# Side-chain recognition between a minibinder and an HD domain-containing protein

The target is an HD domain-containing protein from Clostridiaceae.

Target sequence, possibly one domain of the protein: MKLYRSNKIFDDLGMLEKAYNLALSAHRNQKRKSGEDYVTHAINVAIILAEMEADEETIIAGLLHDIIEEKTGVTLKEVEESFSLKIAKMIDDVTNFNDKYSKIINKESFDEHAIMIKLADRLHNMRTIEFMDSQRWNEKAKETIEIFSTIAAKLNNSKLKIELNNLALKYV

Starting minibinder: SLREYFARDPEFDEEEIELLLEWARRLYALHGLPYPDGPDTPEERKIAEYAKLYVRILRAILRRRRQ

Here is the predicted structure of the unmutated complex.
């Protein structure tokens, strides 16, 4: 079977594969609190983005979104050179975003790509919240309902809104 | 075998198992490991699981493009 060789997805496969391999290499000695390799988080964010119908550049940026923040030794310049300025910019935007999003909701002029990545990141964190310190559960759950579910609704993604709410309500 | 390992997972159909085998081969080579008969060590199993995660990304992309 040659599914990926017979359509336009094949033209994008080389960059996705390169990003996947970079994420595996860069995070190889990092763990989540669950004991899983950290790269599992990055990969699940990319899966969620693909399910949200994000474009390939956004999926790649999501896969690489923590590579700078987690101090892997990879630089934004290296990402720009290996991929594109657009992908490096998305990672930089995600890295520099704070969780203070009330202005973002009201403006609607926010970069949609960075919003999608943050939503996917929050969804995976909520799916795995039991591995966080239990003292943080309620705060993360309230933030998810009040901010991230609202953003999902503004993007007309009812499946994401419903899942975020269902996961968060267990911890309020 | 790796084929049997992947076939035990009901999430993946026969078409996807062929993708899994190809991506596992690439990932084992990337990690400097020989292509195993089956994933017998924890490291070999981890790499097989990474191939599964990659195919999940591809599945979502391919399903969107078929619609």
């Amino acid at each position: 079977m040659k599914l990926y060789r017979s359509n336009k997805i094949f033209d994008d496969l080389g960059m996705l594969e390169k990003a996947y391999n970079l994420a595996l290499s860069a995070h190889r000695n990092q763990k989540r609190k669950s004991g899983e390799d950290y790269v599992t988080h990055a990969i699940n964010v990319a899966i969620i983005l693909a399910e949200m119908e994000a474009d390939e550049e956004t999926i790649i940026a999501g896969l690489l979104h923590d590579i700078i923040e987690e101090k892997t030794g990879v630089t934004l310049k290296e990402v720009e050179e290996s991929f594109s300025l657009k992908i490096a910019k998305m990672i930089d935007d995600v890295t520099n975003f704070n969780d203070k999003y009330s202005k973002i909701i009201n403006k609607e002029s926010f970069d949609e790509h960075a919003i999608m990545i943050k939503l996917a990141d929050r969804l995976h964190n909520m799916r795995t919240i039991e591995f966080m310190d239990s003292q943080r559960w309620n705060e993360k759950a309230k933030e998810t309902i009040e901010i991230f579910s609202t953003i999902a609704a503004k993007l007309n993604n009812s499946k994401l809104k419903i899942e975020l709410n269902n996961l968060a309500l267990k911890y309020v | 075998s790796l084929r049997e390992y992947f076939a035990r997972d009901p999430e993946f159909d026969e078409e996807e198992i062929e993708l899994l085998l190809e991506w596992a081969r690439r990932l084992y080579a990337l990690h400097g490991l020989p292509y195993p008969d089956g994933p017998d060590t924890p490291e070999e199993r981890k790499i097989a699981e990474y191939a599964k995660l990659y195919v999940r990304i591809l599945r979502a992309i391919l399903r969107r493009r078929r619609q």

Every structure and binding outcome described here is a computational prediction, and none comes from an assay.

## The first helix and the contacts of helices 2 and 3

Trial 1 makes R8Q in the binder's first helix, and the model estimates that binding is about unchanged. Neither arginine nor glutamine keeps a steady contact with the target, which probably explains why removing the charge matters so little. The starting design remains the parent, the best design so far and the one on which the next mutation is made.

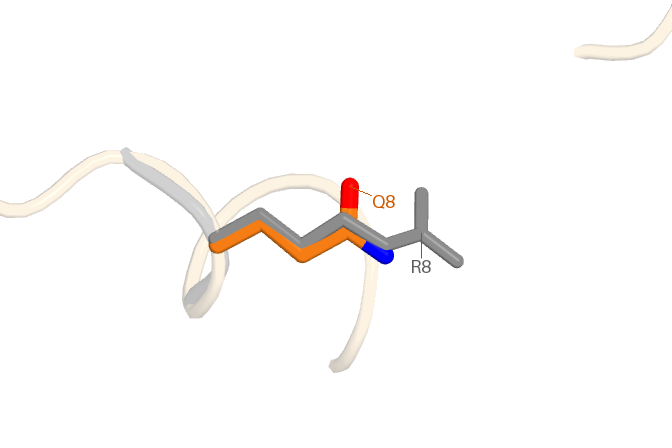
R8Q, with the old side chain gray and the new one orange; target residues, blue in close-ups, are too distant to be drawn here. Each close-up shows one of several predicted models, with close polar atoms joined by dashes; the text goes by what most predictions agree on, which may be fewer bonds.

Trial 2 makes R26N in helix 2, and this variant is predicted to bind worse. Binder R26 forms a salt bridge with target E17, whereas the shorter, neutral asparagine finds no lasting partner. Binder L62 also loses its packing against target I9. The missing charge pair is the likely cost, and R26 stays.

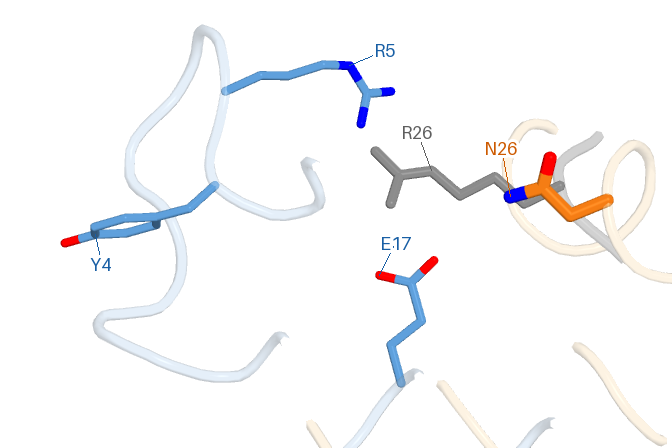
R26N, shown with target Y4, R5 and E17.

Trial 3, L53N in helix 3, is modelled as a probable loss of affinity. Both side chains rest against target I43, but a polar amide is presumably a poorer partner than leucine for that hydrocarbon surface. Elsewhere, binder L58 and I61 gain contacts with target L13 and E56, respectively, while binder A60 loses target E51. The parent is retained.

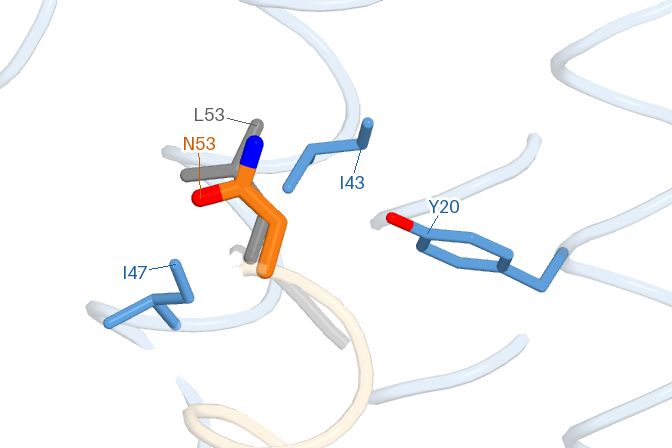
L53N, shown with target Y20, I43 and I47.

Trial 4 combines L30K in helix 2 with R56K in helix 3, and the model estimates that the pair boosts binding. Before and after, binder position 30 lies against target N21 and position 56 against target I47. Lysine may suit the polar N21 better than leucine does, and its methylene chain can cover I47 much as arginine's can. The unchanged contacts do not explain the gain, however, and neither mutation can be credited alone. Both enter the parent.

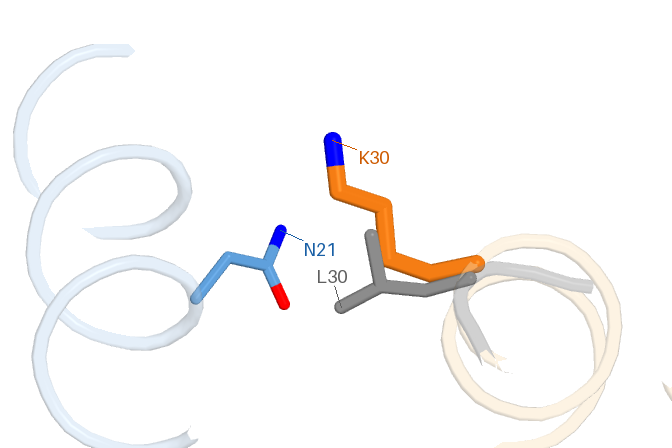
L30K, shown with target N21.

Trial 5 makes R26Y, giving a variant expected to bind far worse. The parent's arginine touches target F10 and pairs with target E17. Tyrosine lies against E17 and hydrogen bonds to both it and target N21, but offers no positive charge. Binder Y54 also loses its packing and hydrogen bond with E17, and binder R64 its hydrogen bond to the backbone of target E53. New hydrogen bonds appear to be a poor substitute for the salt bridge, and the mutation is dropped.

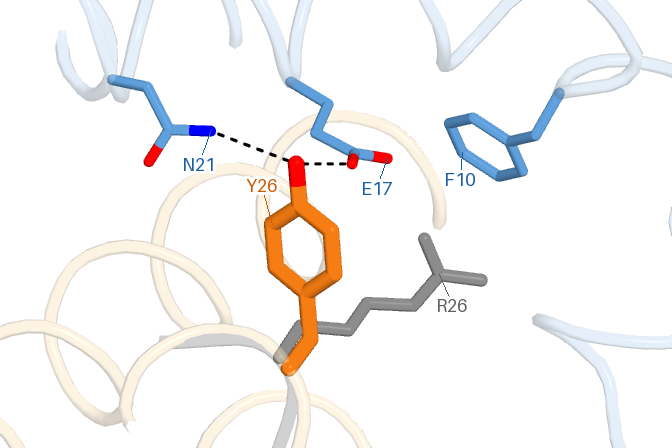
R26Y, shown with target F10, E17 and N21.

## The binder's N-terminal region and C-terminal end

Trial 6, E15H in helix 2, is computed to be probably neutral. Binder E15 touches target K2, while histidine makes no steady contact, so this interaction seems to contribute little. The parent keeps E15.

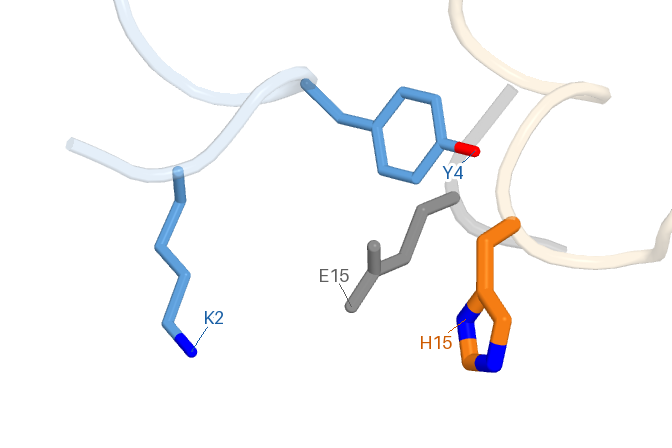
E15H, shown with target K2 and Y4.

Trial 7 makes L2Q in helix 1, and the model finds essentially no change in binding. Neither the hydrophobic leucine nor the polar glutamine engages the target consistently, as at binder position 8. The mutation is not carried forward.

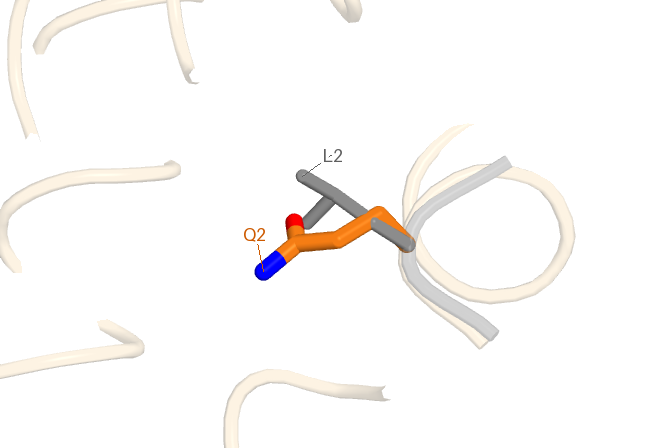
L2Q, with no target residue near enough to be drawn.

Trial 8 pairs R64H with R65E at the end of helix 3, and the variant is predicted to bind worse. Binder R64 lies against target E53 and hydrogen bonds to the backbone of target E53 and A54. Histidine keeps the packing and forms a hydrogen bond with E53, but its backbone partners are target A50 and E51. Binder R65 only grazes target D12 and L13 in this parent, and glutamate holds no contact. Binder Y54 also loses its hydrogen bond to the backbone of target E17.

Removing two positive charges and adding a negative one plausibly suits this acidic region poorly, although the two effects cannot be separated. Both arginines stay.

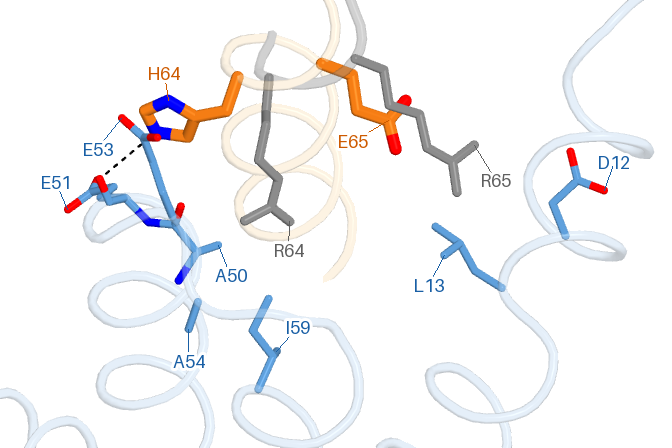
R64H and R65E, shown with target D12, L13, A50, E51, E53, A54 and I59.

## The target's N-terminal segment and polar contacts

Trial 9, E22F in helix 2, is modelled as a probable gain in affinity. Binder E22 rests against target F10, whereas phenylalanine only brushes target Y4 and R5. Binder R26 loses its own contact with F10 as well. These contacts do not account for the improvement, though removing a nearby negative charge might leave R26 freer to pair with target E17. E22F joins the parent.

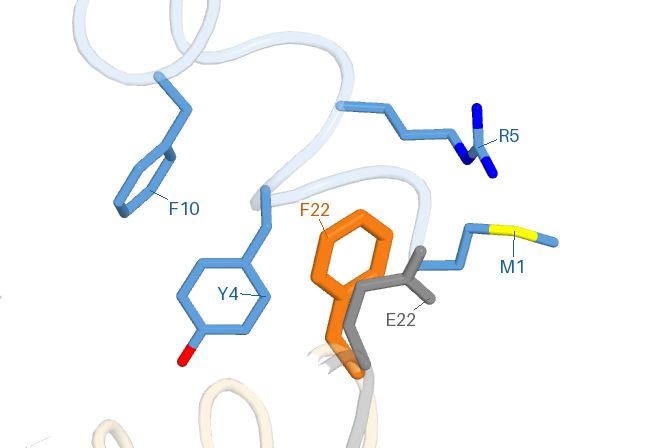
E22F, shown with target M1, Y4, R5 and F10.

Trial 10 makes K46N in helix 3, and the model estimates that binding is greatly diminished. Binder K46 forms a salt bridge with D37 in a target loop, while also lying near the like charge of target K31. Asparagine removes that possible repulsion but scarcely reaches D37. The attraction appears to be worth much more than the repulsion costs, and K46 is kept.

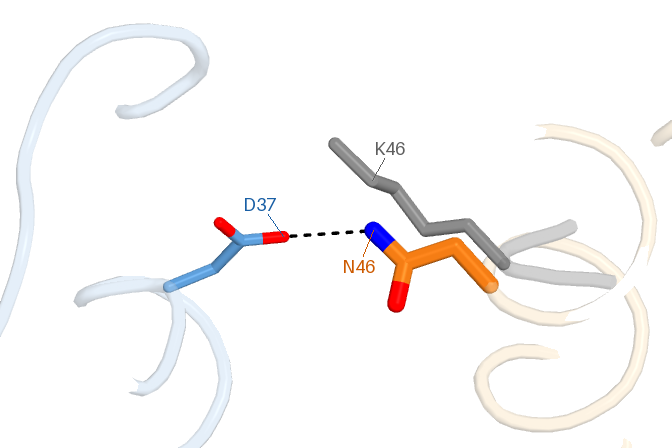
K46N, shown with target D37.

Trial 11 makes K30R, and this variant is expected to bind about as well as the parent. Arginine sits against target N21 just as lysine does, and binder K46 gains packing against target D37. Either long, basic side chain seems acceptable at position 30. The parent retains lysine.

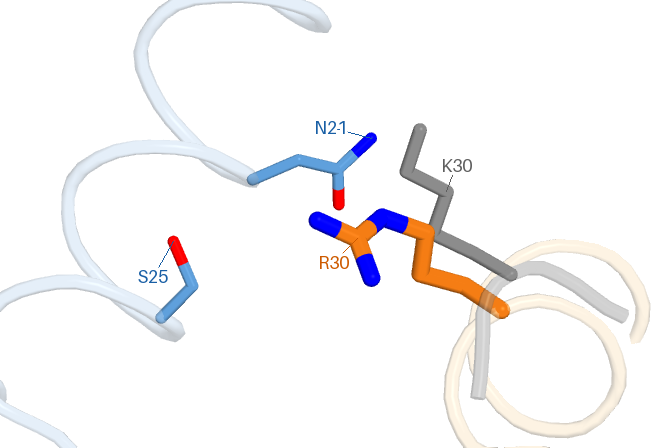
K30R, shown with target N21 and S25.

## The packing face of helix 3

Trial 12, A60P, is computed to give a probably better binder. Proline contacts the same target residues as alanine, A50 and E51, so no new partner explains the result. Proline usually disturbs a helix because it lacks a backbone amide hydrogen. Here its ring may fit the surface more closely, or a small bend may help seat the end of the helix. A60P is carried forward.

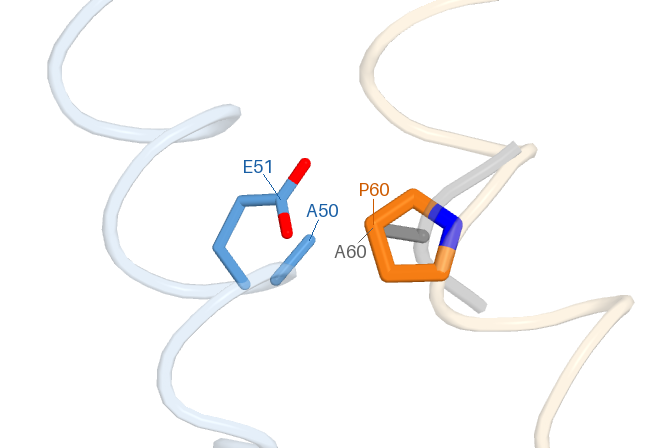
A60P, shown with target A50 and E51.

Trial 13 combines L53K and L58N, and the model estimates a large loss of binding. In the parent, binder L53 lies against target I43, and binder L58 lightly touches target L13 and L16. The variant cannot be placed reliably on the target, so its contacts are unknown. Charged and polar groups probably fit these nonpolar surfaces poorly, but the share of each mutation is unresolved. Neither is kept.

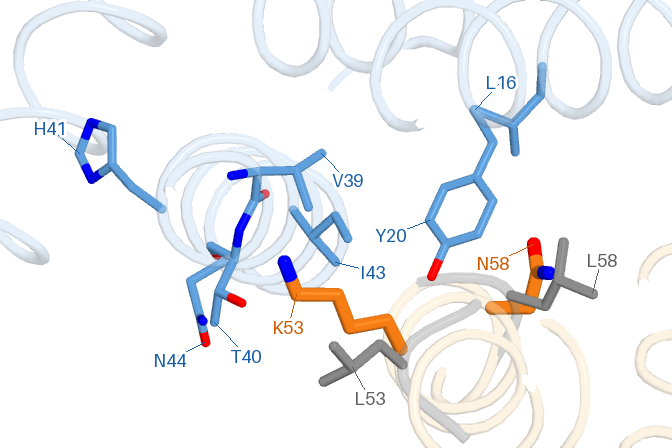
L53K and L58N, laid onto the parent's pose and shown with target L16, Y20, V39, T40, H41, I43 and N44.

## Around target E17, I43 and E56

Trial 14 makes W23F in helix 2, and the variant is predicted to bind about the same. Both aromatic side chains lie against target E17. Binder E18 gains a contact with target K2, and binder F22 with target L3 and S6, while binder L27 loses target Y20. The smaller ring seems sufficient but brings no clear advantage, so W23 stays.

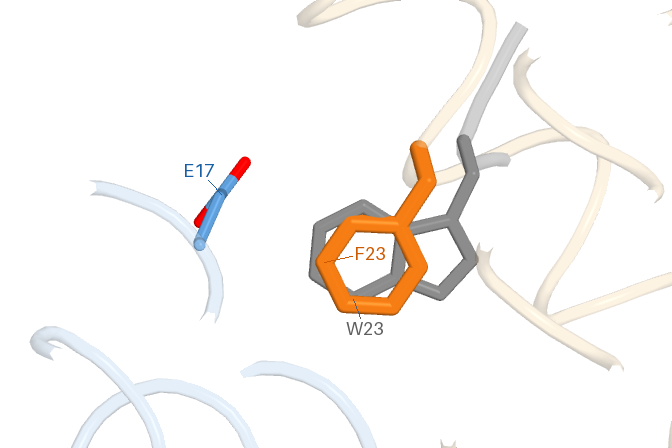
W23F, shown with target E17.

Trial 15, L53I, is modelled as probably a far worse binder. Leucine packs against target I43, but with isoleucine the model finds no dependable binding arrangement. The two residues are similar in size and hydrophobicity, which points to shape. Isoleucine branches at the beta carbon, next to the backbone, and may crowd the site or strain the helix. Asparagine, like leucine, branches one carbon farther out, which could explain why it keeps the contact in trial 3 despite weaker predicted binding. L53 is retained.

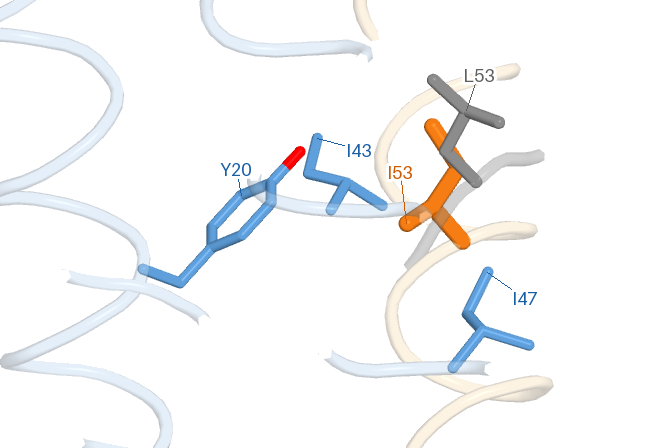
L53I, shown with target Y20, I43 and I47.

Trial 16 pairs R26I with R65W, and the model estimates that binding falls sharply. In this parent, binder R26 and R65 form salt bridges with target E17 and E56, respectively. Isoleucine makes only glancing contact with E17, while tryptophan settles against target I9, D12 and L13. The added packing apparently cannot offset the loss of both charge pairs. This agrees with the other substitutions at position 26, although neither mutation is tested alone. The parent is unchanged.

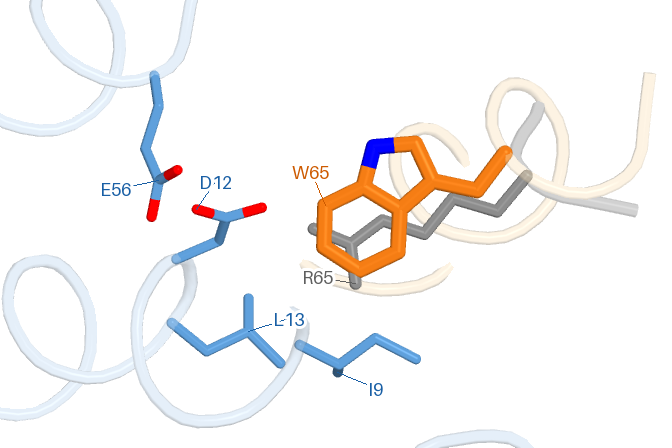
R65W, shown with target I9, D12, L13 and E56.

## The interface as a whole

The best design is the one from trial 12, carrying E22F, L30K, R56K and A60P. It is predicted to bind far better than the starting design, and its interface is modelled with confidence.

Final sequence: SLREYFARDPEFDEEEIELLLFWARRLYAKHGLPYPDGPDTPEERKIAEYAKLYVKILRPILRRRRQ

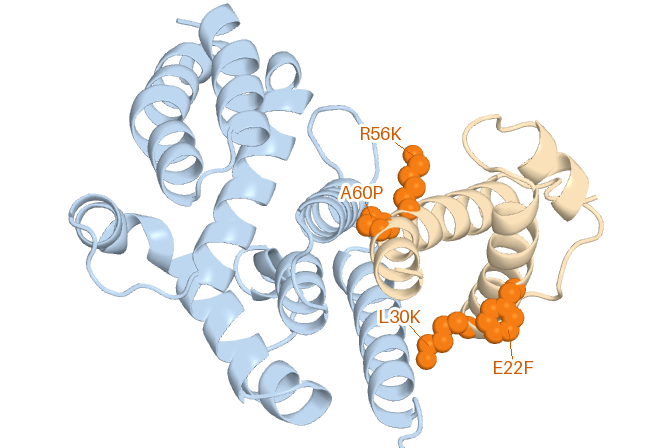
The whole final complex, with the target pale blue, the binder pale orange and the side chains that differ from the start as orange spheres.

The predictions favor a binder that lays a largely hydrophobic face of helix 3 across the target's helices. Binder Y50 covers target L24 and V39 and hydrogen bonds to target D37, while binder Y54 meets target L16, E17 and Y20. Binder I57 contacts target Y20, A46 and I47, and binder I61 contacts target I59. These four positions are never mutated, so their importance is inferred from structure alone. At position 53 the evidence is direct: leucine is preferred against target I43 over both a polar and a beta-branched replacement.

Around this core, the predictions favor long, positive side chains facing the target's acids, above all binder R26 at target E17 and binder K46 at target D37. Arginines at binder positions 64 and 65 also appear useful, though that evidence comes only from paired mutations. F22, P60 and the combination of K30 with K56 improve predicted binding for reasons the contacts leave open. Position 23 accepts tryptophan or phenylalanine, position 30 lysine or arginine, and positions 2, 8 and 15 tolerate the changes tried.

The predictions disfavor replacing binder L53, even with its isomer, making the end of helix 3 more acidic, and giving up the salt bridges at positions 26 and 46, even when a neutral side chain offers other contacts in return.